# Mutating a minibinder against a putative pre-16S rRNA nuclease

The target was a putative pre-16S rRNA nuclease from a Betaproteobacteria bacterium.

Target sequence: MHDPARGGLTLMAFDFGERRIGVAIGNTLTGGARPLAVIQAQRRDLRFQALADLITQWAPQRLVVGLPRYPDGNPHPFARRCERFAHQLQGRFGLPVELTDERWTSALAPGRDPIDAEAAAILLQGVLDTLSAHAPVHSNQ

Starting binder sequence: GEEEYREIVREGERLAEPLLRAFRKFLPNLPRNWKLDPSASVREQAKTASYYVLDIVETLEELPGEEGREAREELRRIVSEELLERMREIVEQ

In silico complex, binder last:
Amino acid sequence: MHDPARGGLTLMAFDFGERRIGVAIGNTLTGGARPLAVIQAQRRDLRFQALADLITQWAPQRLVVGLPRYPDGNPHPFARRCERFAHQLQGRFGLPVELTDERWTSALAPGRDPIDAEAAAILLQGVLDTLSAHAPVHSNQ
Amino acid sequence: GEEEYREIVREGERLAEPLLRAFRKFLPNLPRNWKLDPSASVREQAKTASYYVLDIVETLEELPGEEGREAREELRRIVSEELLERMREIVEQ
């Protein structure tokens, strides 16, 4: 039985792209992230309807958006679109949104794209590993 | 400068109710939140307000057909293009 009374957070992470958004889901009690969906985004209202459906279904308490950067740390032109997406999520759903660097973007040159849903799961796994290191694994109360 | 950011925050807060009403009219199934962090700098608050306004406006402008035409007409009564251009500049900083 899962006890949601303490320490358990459900998080949803996004690897945002203008054509596709990779989505992952995870929970701090289980400690694992997994790919959940890929939203093929065309019109903004349809994109956010699909996001709303996932958020209603999975009830995350925190959202995570990946923020791309070049390997040398210089600003990536797409980072501003990801920041805009994070603000849209906050303004639409009213949930806390964390922007976090995507680690493998430093290993990918322009013209190489990460796999959207796998990228979101890898990003979320890193976040869950950090949170698990600071929280009890076994719920006491 | 800082006075411009304060003006943008005031305009965004003034626009919140009529923009949210318009959004709900055309897209009633999507929740909206309008919350600025009062502990953030006025520049950051202006950026957040600008993102909120632009998201509503751009989403309604993309609606197809007669609904989109009606939405664009309503938006013209609520917010000026001049203010939208300033907000676009704010979010690009």

All structures and changes in binding described here were computed, not measured.

## The second helix and the loops

The first mutant combined D55T and T59Q in the binder's second helix. D55 had formed a salt bridge with target R92 and a hydrogen bond with target Q88, while T59 had rested against target R44 and D45 and hydrogen-bonded to the same R92. In terms of predicted binding, the mutant was severely impaired. It could not be placed reliably on the target. Losing a negative charge beside an arginine was a plausible cause, as was crowding by the longer glutamine.

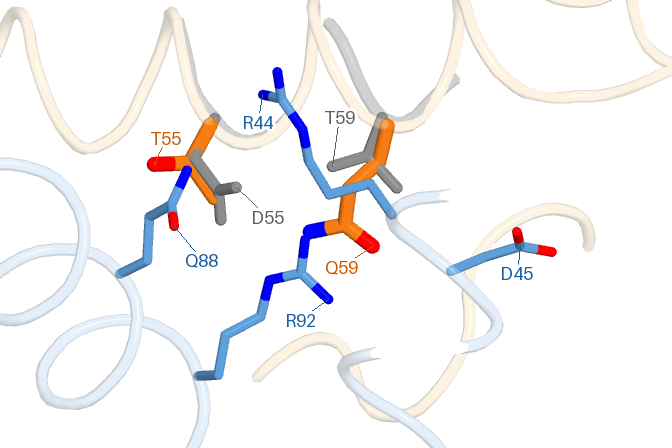
D55T and T59Q overlaid on the earlier pose, with old side chains in gray, new ones in orange, and target R44, D45, Q88 and R92 in blue. The close-ups each come from a single predicted structure, whose polar contacts are dashed; the discussion ignores those that don't recur across predictions.

N33D and L63H changed two loops of the starting design. Binder N33 had lain against target G94 and shared a backbone hydrogen bond with target G91, whereas binder L63 had only grazed target D45. The pair seemed to diminish predicted affinity sharply. No dependable bound structure emerged, so neither the added charge nor the loss of the leucine could be singled out.

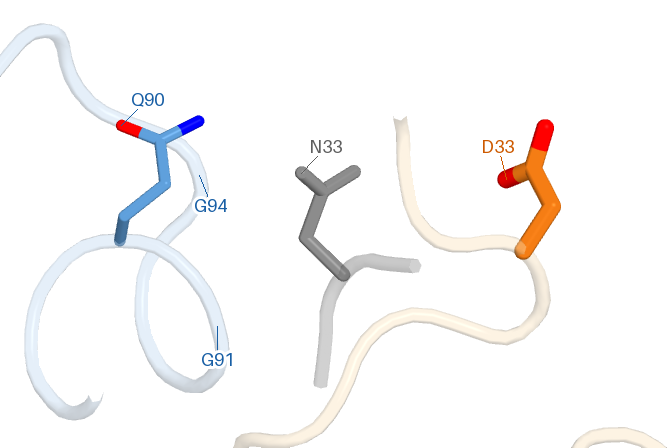
N33D overlaid on the earlier pose, beside target Q90, G91 and G94.

## The edge of the interface and beyond

I90V shortened a side chain in the binder's fourth helix that had made no lasting contact with the target. The predicted change in binding was negligible. Valine also stayed clear of the target, which probably explained the tolerance, although binder N33 gained a hydrogen bond to the backbone of target R92. The mutation was not kept.

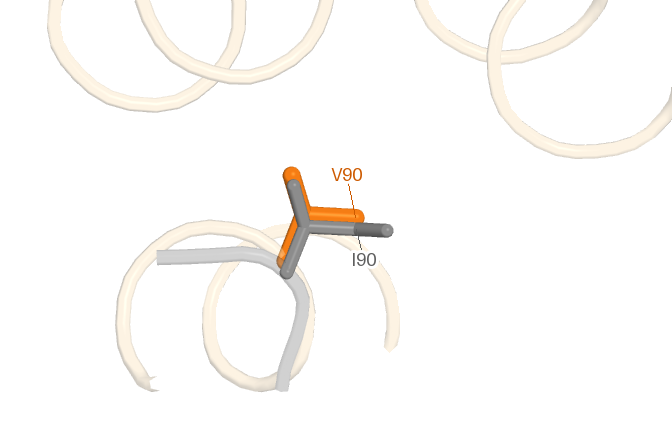
I90V, with no target residue near enough to draw.

S39E put a negative charge on a binder loop, at a serine with no regular partner on the target. As for modelled binding, the mutant was essentially unchanged. The glutamate found no partner either, suggesting that an acid offered little to this arginine-rich site unless it was within reach.

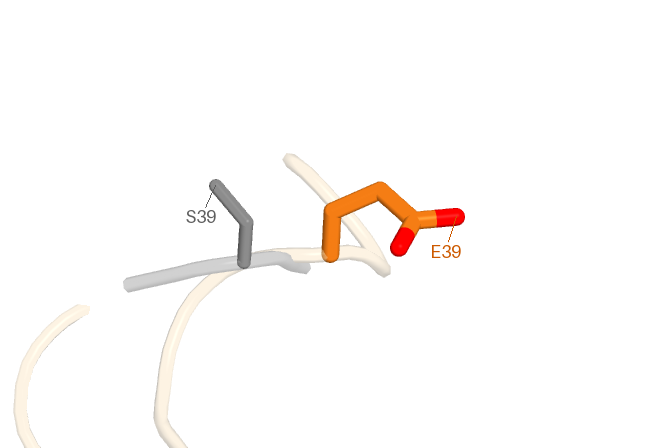
S39E, with no target residue in drawing range.

L63F and E92D were made together. Binder L63 had brushed target D45, and binder E92, in the fourth helix, had held target R80 through a salt bridge and a hydrogen bond from its own backbone. The mutations appeared to lower computed affinity. F63 still only brushed its neighbor, D92 no longer engaged the target, and binder F23 and L27 lost their packing, despite new contacts elsewhere. Aspartate may have been too short to reach the arginine, but the phenylalanine could also have contributed.

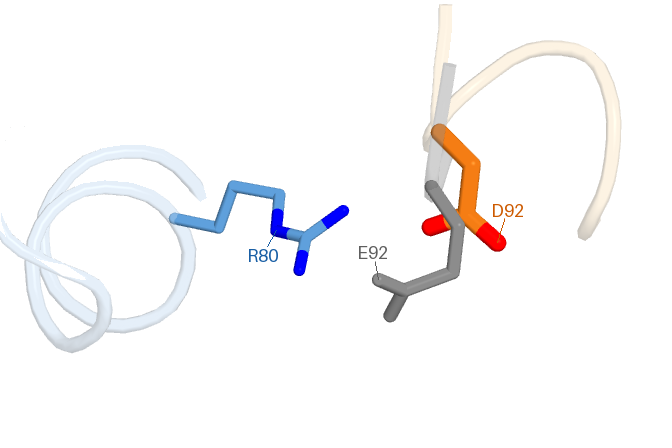
E92D shown with target R80.

L63M then altered that leucine alone, at its glancing contact with target D45. The predicted change in binding was a decrease. Methionine made no stable target contact, binder T48 left target H87, and binder D55 lost its hydrogen bond to target Q88. These shifts did not clearly explain the result; perhaps the branched leucine supported the binder's loop better than a flexible methionine.

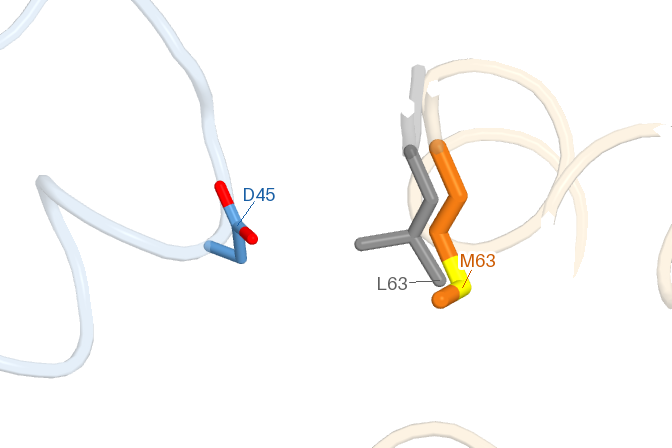
L63M shown with target D45.

## The face of the second helix

T48L and L54V were introduced into the starting sequence, still the best design so far. Binder T48 had leaned on target H87, and binder L54 had just reached target R44. Binding was predicted to be impaired in this mutant. Both new residues kept those contacts, and others appeared, including binder V91 against target R84. The contacts gave no explanation, and showed that adding interactions did not necessarily improve a design.

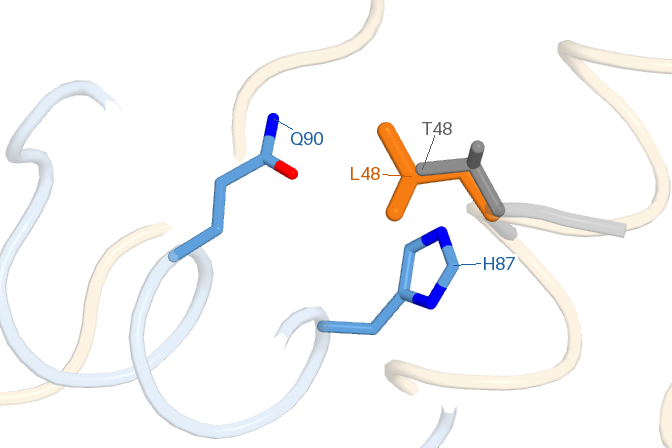
T48L beside target H87 and Q90.

E62Q and P64K changed the end of the helix and the following loop. Binder E62 had lain along target R44, forming a salt bridge with its side chain and a hydrogen bond with its backbone, while binder P64 had touched target R43. The pair seemed to reduce modelled affinity greatly, and no reliable complex was obtained. Removing an acid and adding a lysine beside two arginines probably made the electrostatics unfavorable, though each mutation's share was unknown.

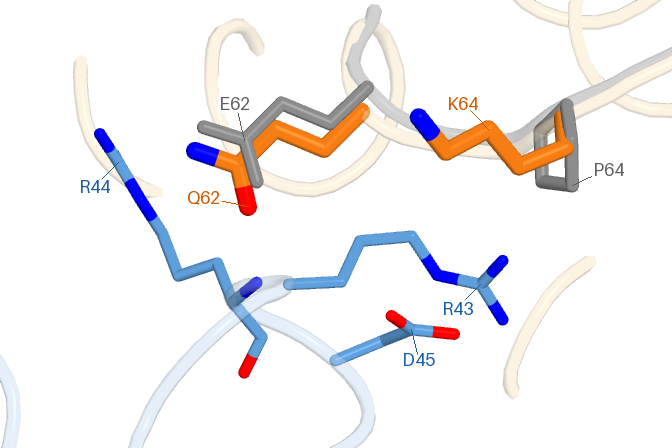
E62Q and P64K superimposed on the earlier pose, with target R43, R44 and D45.

E62D kept the charge of the glutamate that gripped target R44 but removed one methylene group. The computed effect on binding was a decrease. Aspartate only skimmed target R43 and R44, without the salt bridge or hydrogen bond, and a new bridge from binder E58 to target R84 did not compensate. The position apparently needed reach as well as charge.

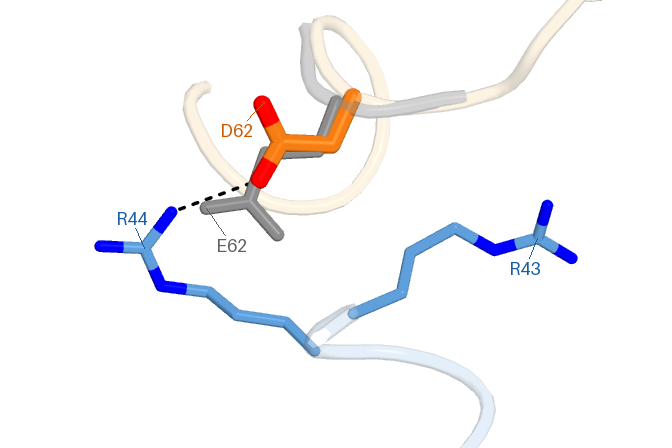
E62D beside target R43 and R44.

Y51H placed a smaller ring where the binder's tyrosine had packed against target R84 and H87. In predicted binding, this mutant was badly impaired. Histidine touched the same residues, but binder F23, L27 and P31 lost their respective contacts with target R92, D45 and F93, and P31 met target R92 instead. The larger ring may have seated the helix so that distant parts of the interface could close.

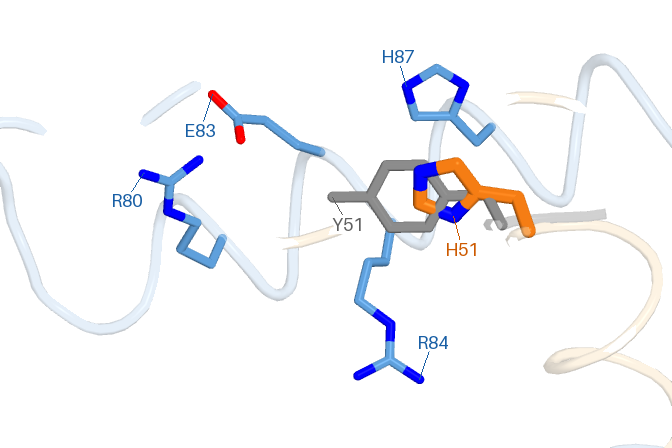
Y51H among target R80, E83, R84 and H87.

E58L replaced another binder glutamate that had formed a salt bridge with target R44. It appeared to diminish predicted affinity drastically, leaving no trustworthy bound arrangement. Leucine could not pair with the arginine's charge, and because this mutation stood alone, it gave good reason to think the acid mattered.

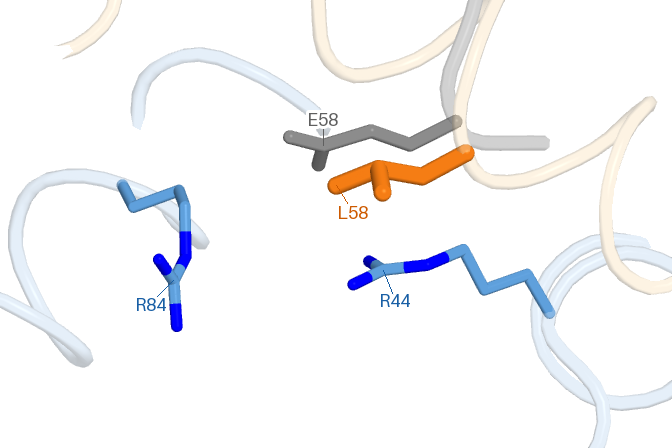
E58L overlaid on the earlier pose, with target R44 and R84.

## The binder's body and its contact surface

S80D changed a binder loop serine that had no persistent contact with the target. The expected change in binding was essentially none. Aspartate likewise stayed out of the interface. Binder T48 came away from target H87, which suggested that this contact was dispensable.

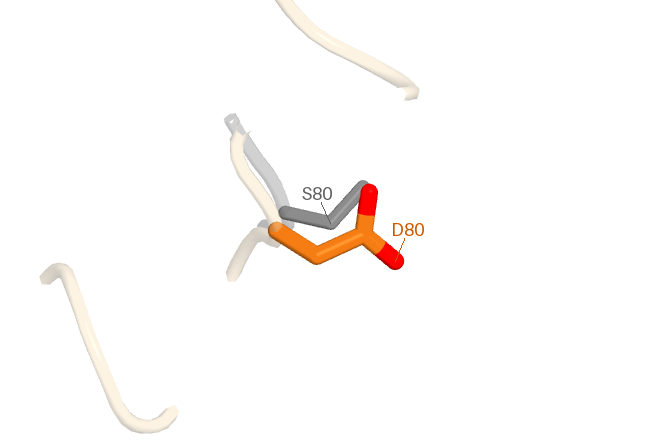
S80D, with no target residue close enough to show.

A22V and R77E altered the binder's first and third helices, where neither original residue had steadily touched the target. Predicted binding was improved, and this mutant became the best design so far. Neither new residue engaged the target, and binder D55 lost its hydrogen bond to target Q88, so the contacts did not explain the gain. Better internal packing from valine or a more negative overall charge from glutamate might have helped. Both mutations were carried forward.

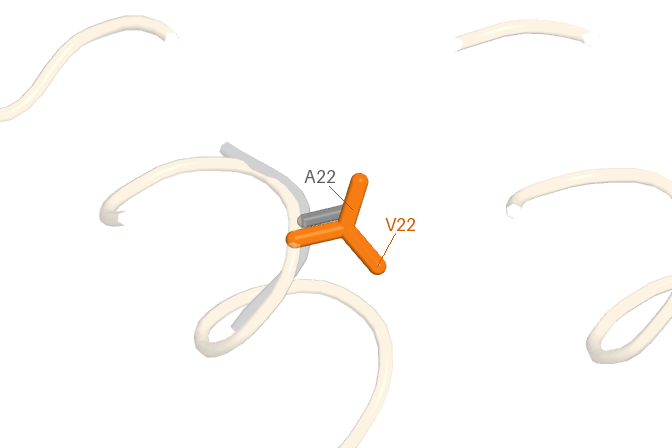
A22V, with no target residue near enough to appear.

On that background, K35P was paired with Y51R. Binder K35 had sat in a loop without a stable target partner, while binder Y51 had rested on target R84 and H87. The combination seemed to weaken computed affinity severely, and the binder's placement became uncertain. An arginine facing target R84 may have been repelled, and a need for tyrosine would agree with Y51H, but proline could also have distorted the loop.

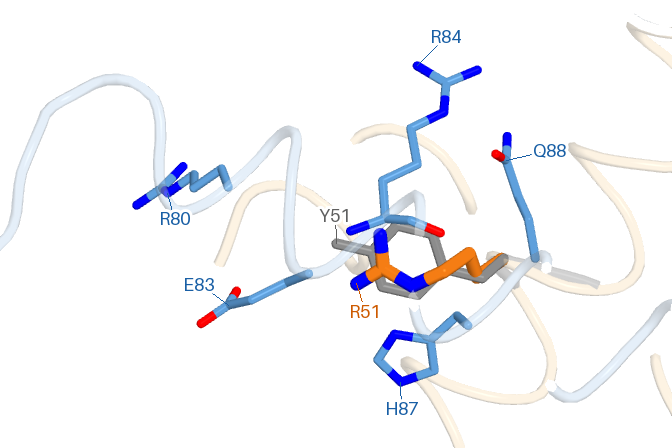
Y51R superimposed on the earlier pose, with target R80, E83, R84, H87 and Q88.

Q93T changed the binder's C-terminal residue, which had made only slight contact with target R80. The predicted difference in binding was negligible, and the glutamine was retained. Threonine touched the arginine just as lightly, so this side chain probably contributed little.

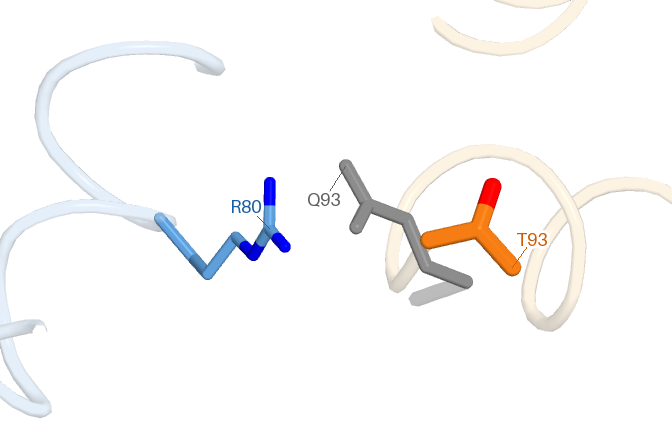
Q93T shown with target R80.

## Around target G91, R92 and D45

R32F replaced a binder loop arginine that had packed against target G91 and R92 and hydrogen-bonded to their backbones, with its positive charge close to that of R92. In modelled binding, the mutant was improved, and it became the best design so far. Phenylalanine kept the packing without those hydrogen bonds. Elsewhere, binder N33 met target F93, binder K47 formed a salt bridge with target E83, and binder Y52 hydrogen-bonded to target Q90. The neutral ring probably covered the same surface while relieving charge repulsion.

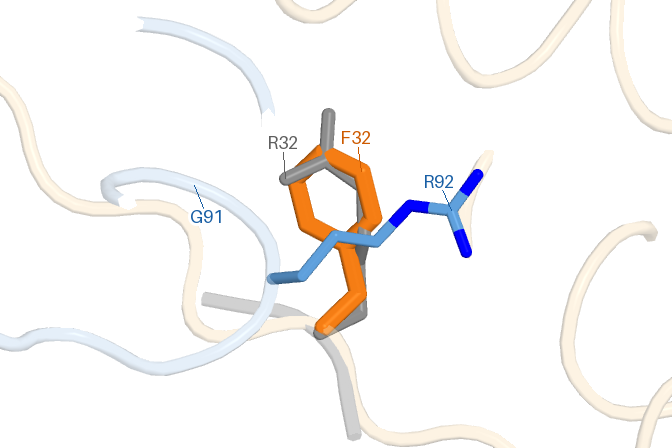
R32F beside target G91 and R92.

With F32 in place, Y52I removed the binder tyrosine that had lain over target G91 and hydrogen-bonded to target Q90. It seemed to reduce predicted affinity. Isoleucine still touched the glycine but had no hydroxyl for the hydrogen bond, and binder F23 and N33 lost packing against target R92 and F93, respectively. A flat ring with a polar tip probably suited this spot, since glycine leaves the backbone exposed.

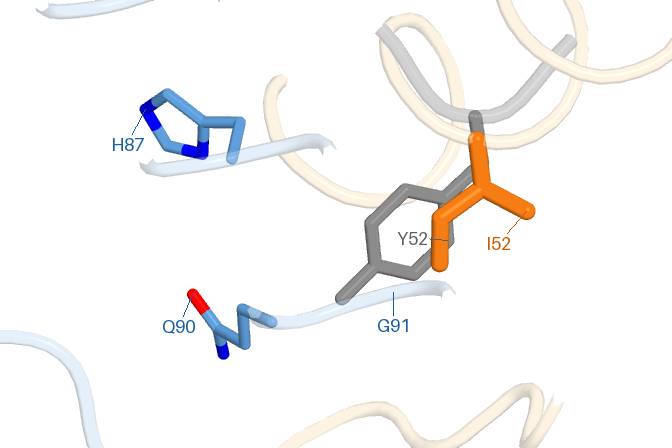
Y52I among target H87, Q90 and G91.

D55W put a bulky ring in place of the binder aspartate, which in the best design so far had bridged target R44 and R92 and touched target Q88. The computed change in binding was a large decrease. No convincing complex was found. Lost charge pairing and crowding were both likely, and the former also fitted the earlier mutant containing D55T.

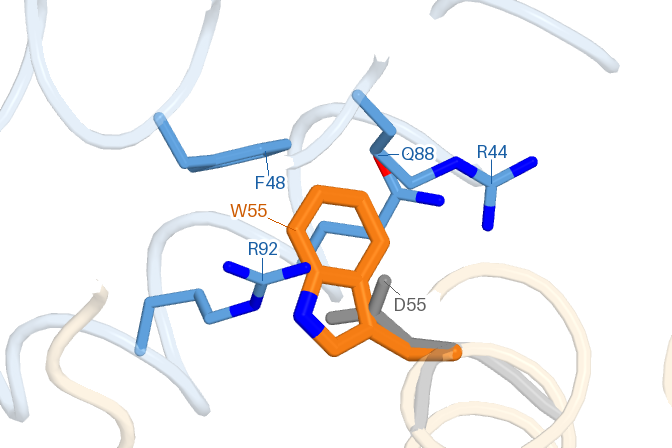
D55W overlaid on the earlier pose, with target R44, F48, Q88 and R92.

L27Y enlarged a binder loop residue that had rested against target D45. Predicted binding was about unchanged, and the mutation was not adopted. Tyrosine kept the contact and binder T48 returned to target H87, while binder T59 and P64 lost their packing against target D45 and R43, respectively. The site apparently had room for a ring but no particular use for one.

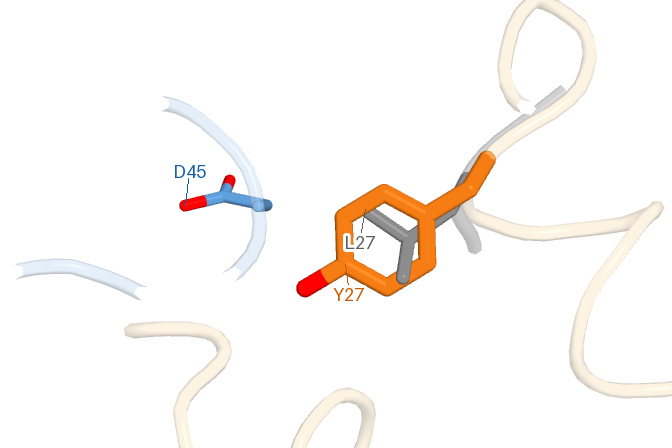
L27Y shown with target D45.

## The interface as a whole

The best design overall carried A22V, R32F and R77E, and was predicted to bind far better than the starting design.

Final binder sequence: GEEEYREIVREGERLAEPLLRVFRKFLPNLPFNWKLDPSASVREQAKTASYYVLDIVETLEELPGEEGREAREELREIVSEELLERMREIVEQ

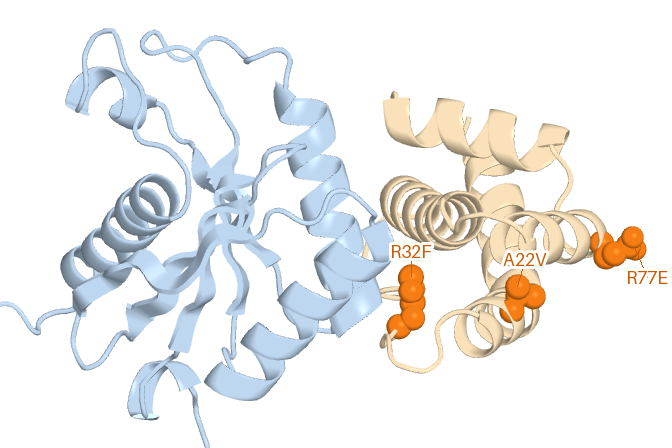
The whole final complex, with the target in pale blue, the binder in pale orange, and side chains that differ from the start as orange spheres.

The predictions favored a binder helix that presented acids to the target's arginines: D55 between target R44 and R92, with E58 and E62 also on target R44. Position 62 needed the length of glutamate. On the same helix, tyrosine was preferred at 51, against target R84 and H87, and at 52, over target G91 and within reach of Q90. Binder T59 and E92 also made polar contacts, but neither was mutated alone.

Beside that helix, the predictions favored uncharged packing around target G91 to G94, supplied by binder F23, P31, F32 and N33, with phenylalanine preferred to arginine at 32. Binder position 27 accepted leucine or tyrosine, whereas 63 did best as leucine despite its slight contact. Away from the interface, A22V and R77E helped as a pair, for reasons that remained unresolved.

The changes to avoid, by these predictions, were removing or shortening the interface acids, replacing either contacting tyrosine, and pointing new positive charges at the target's arginines.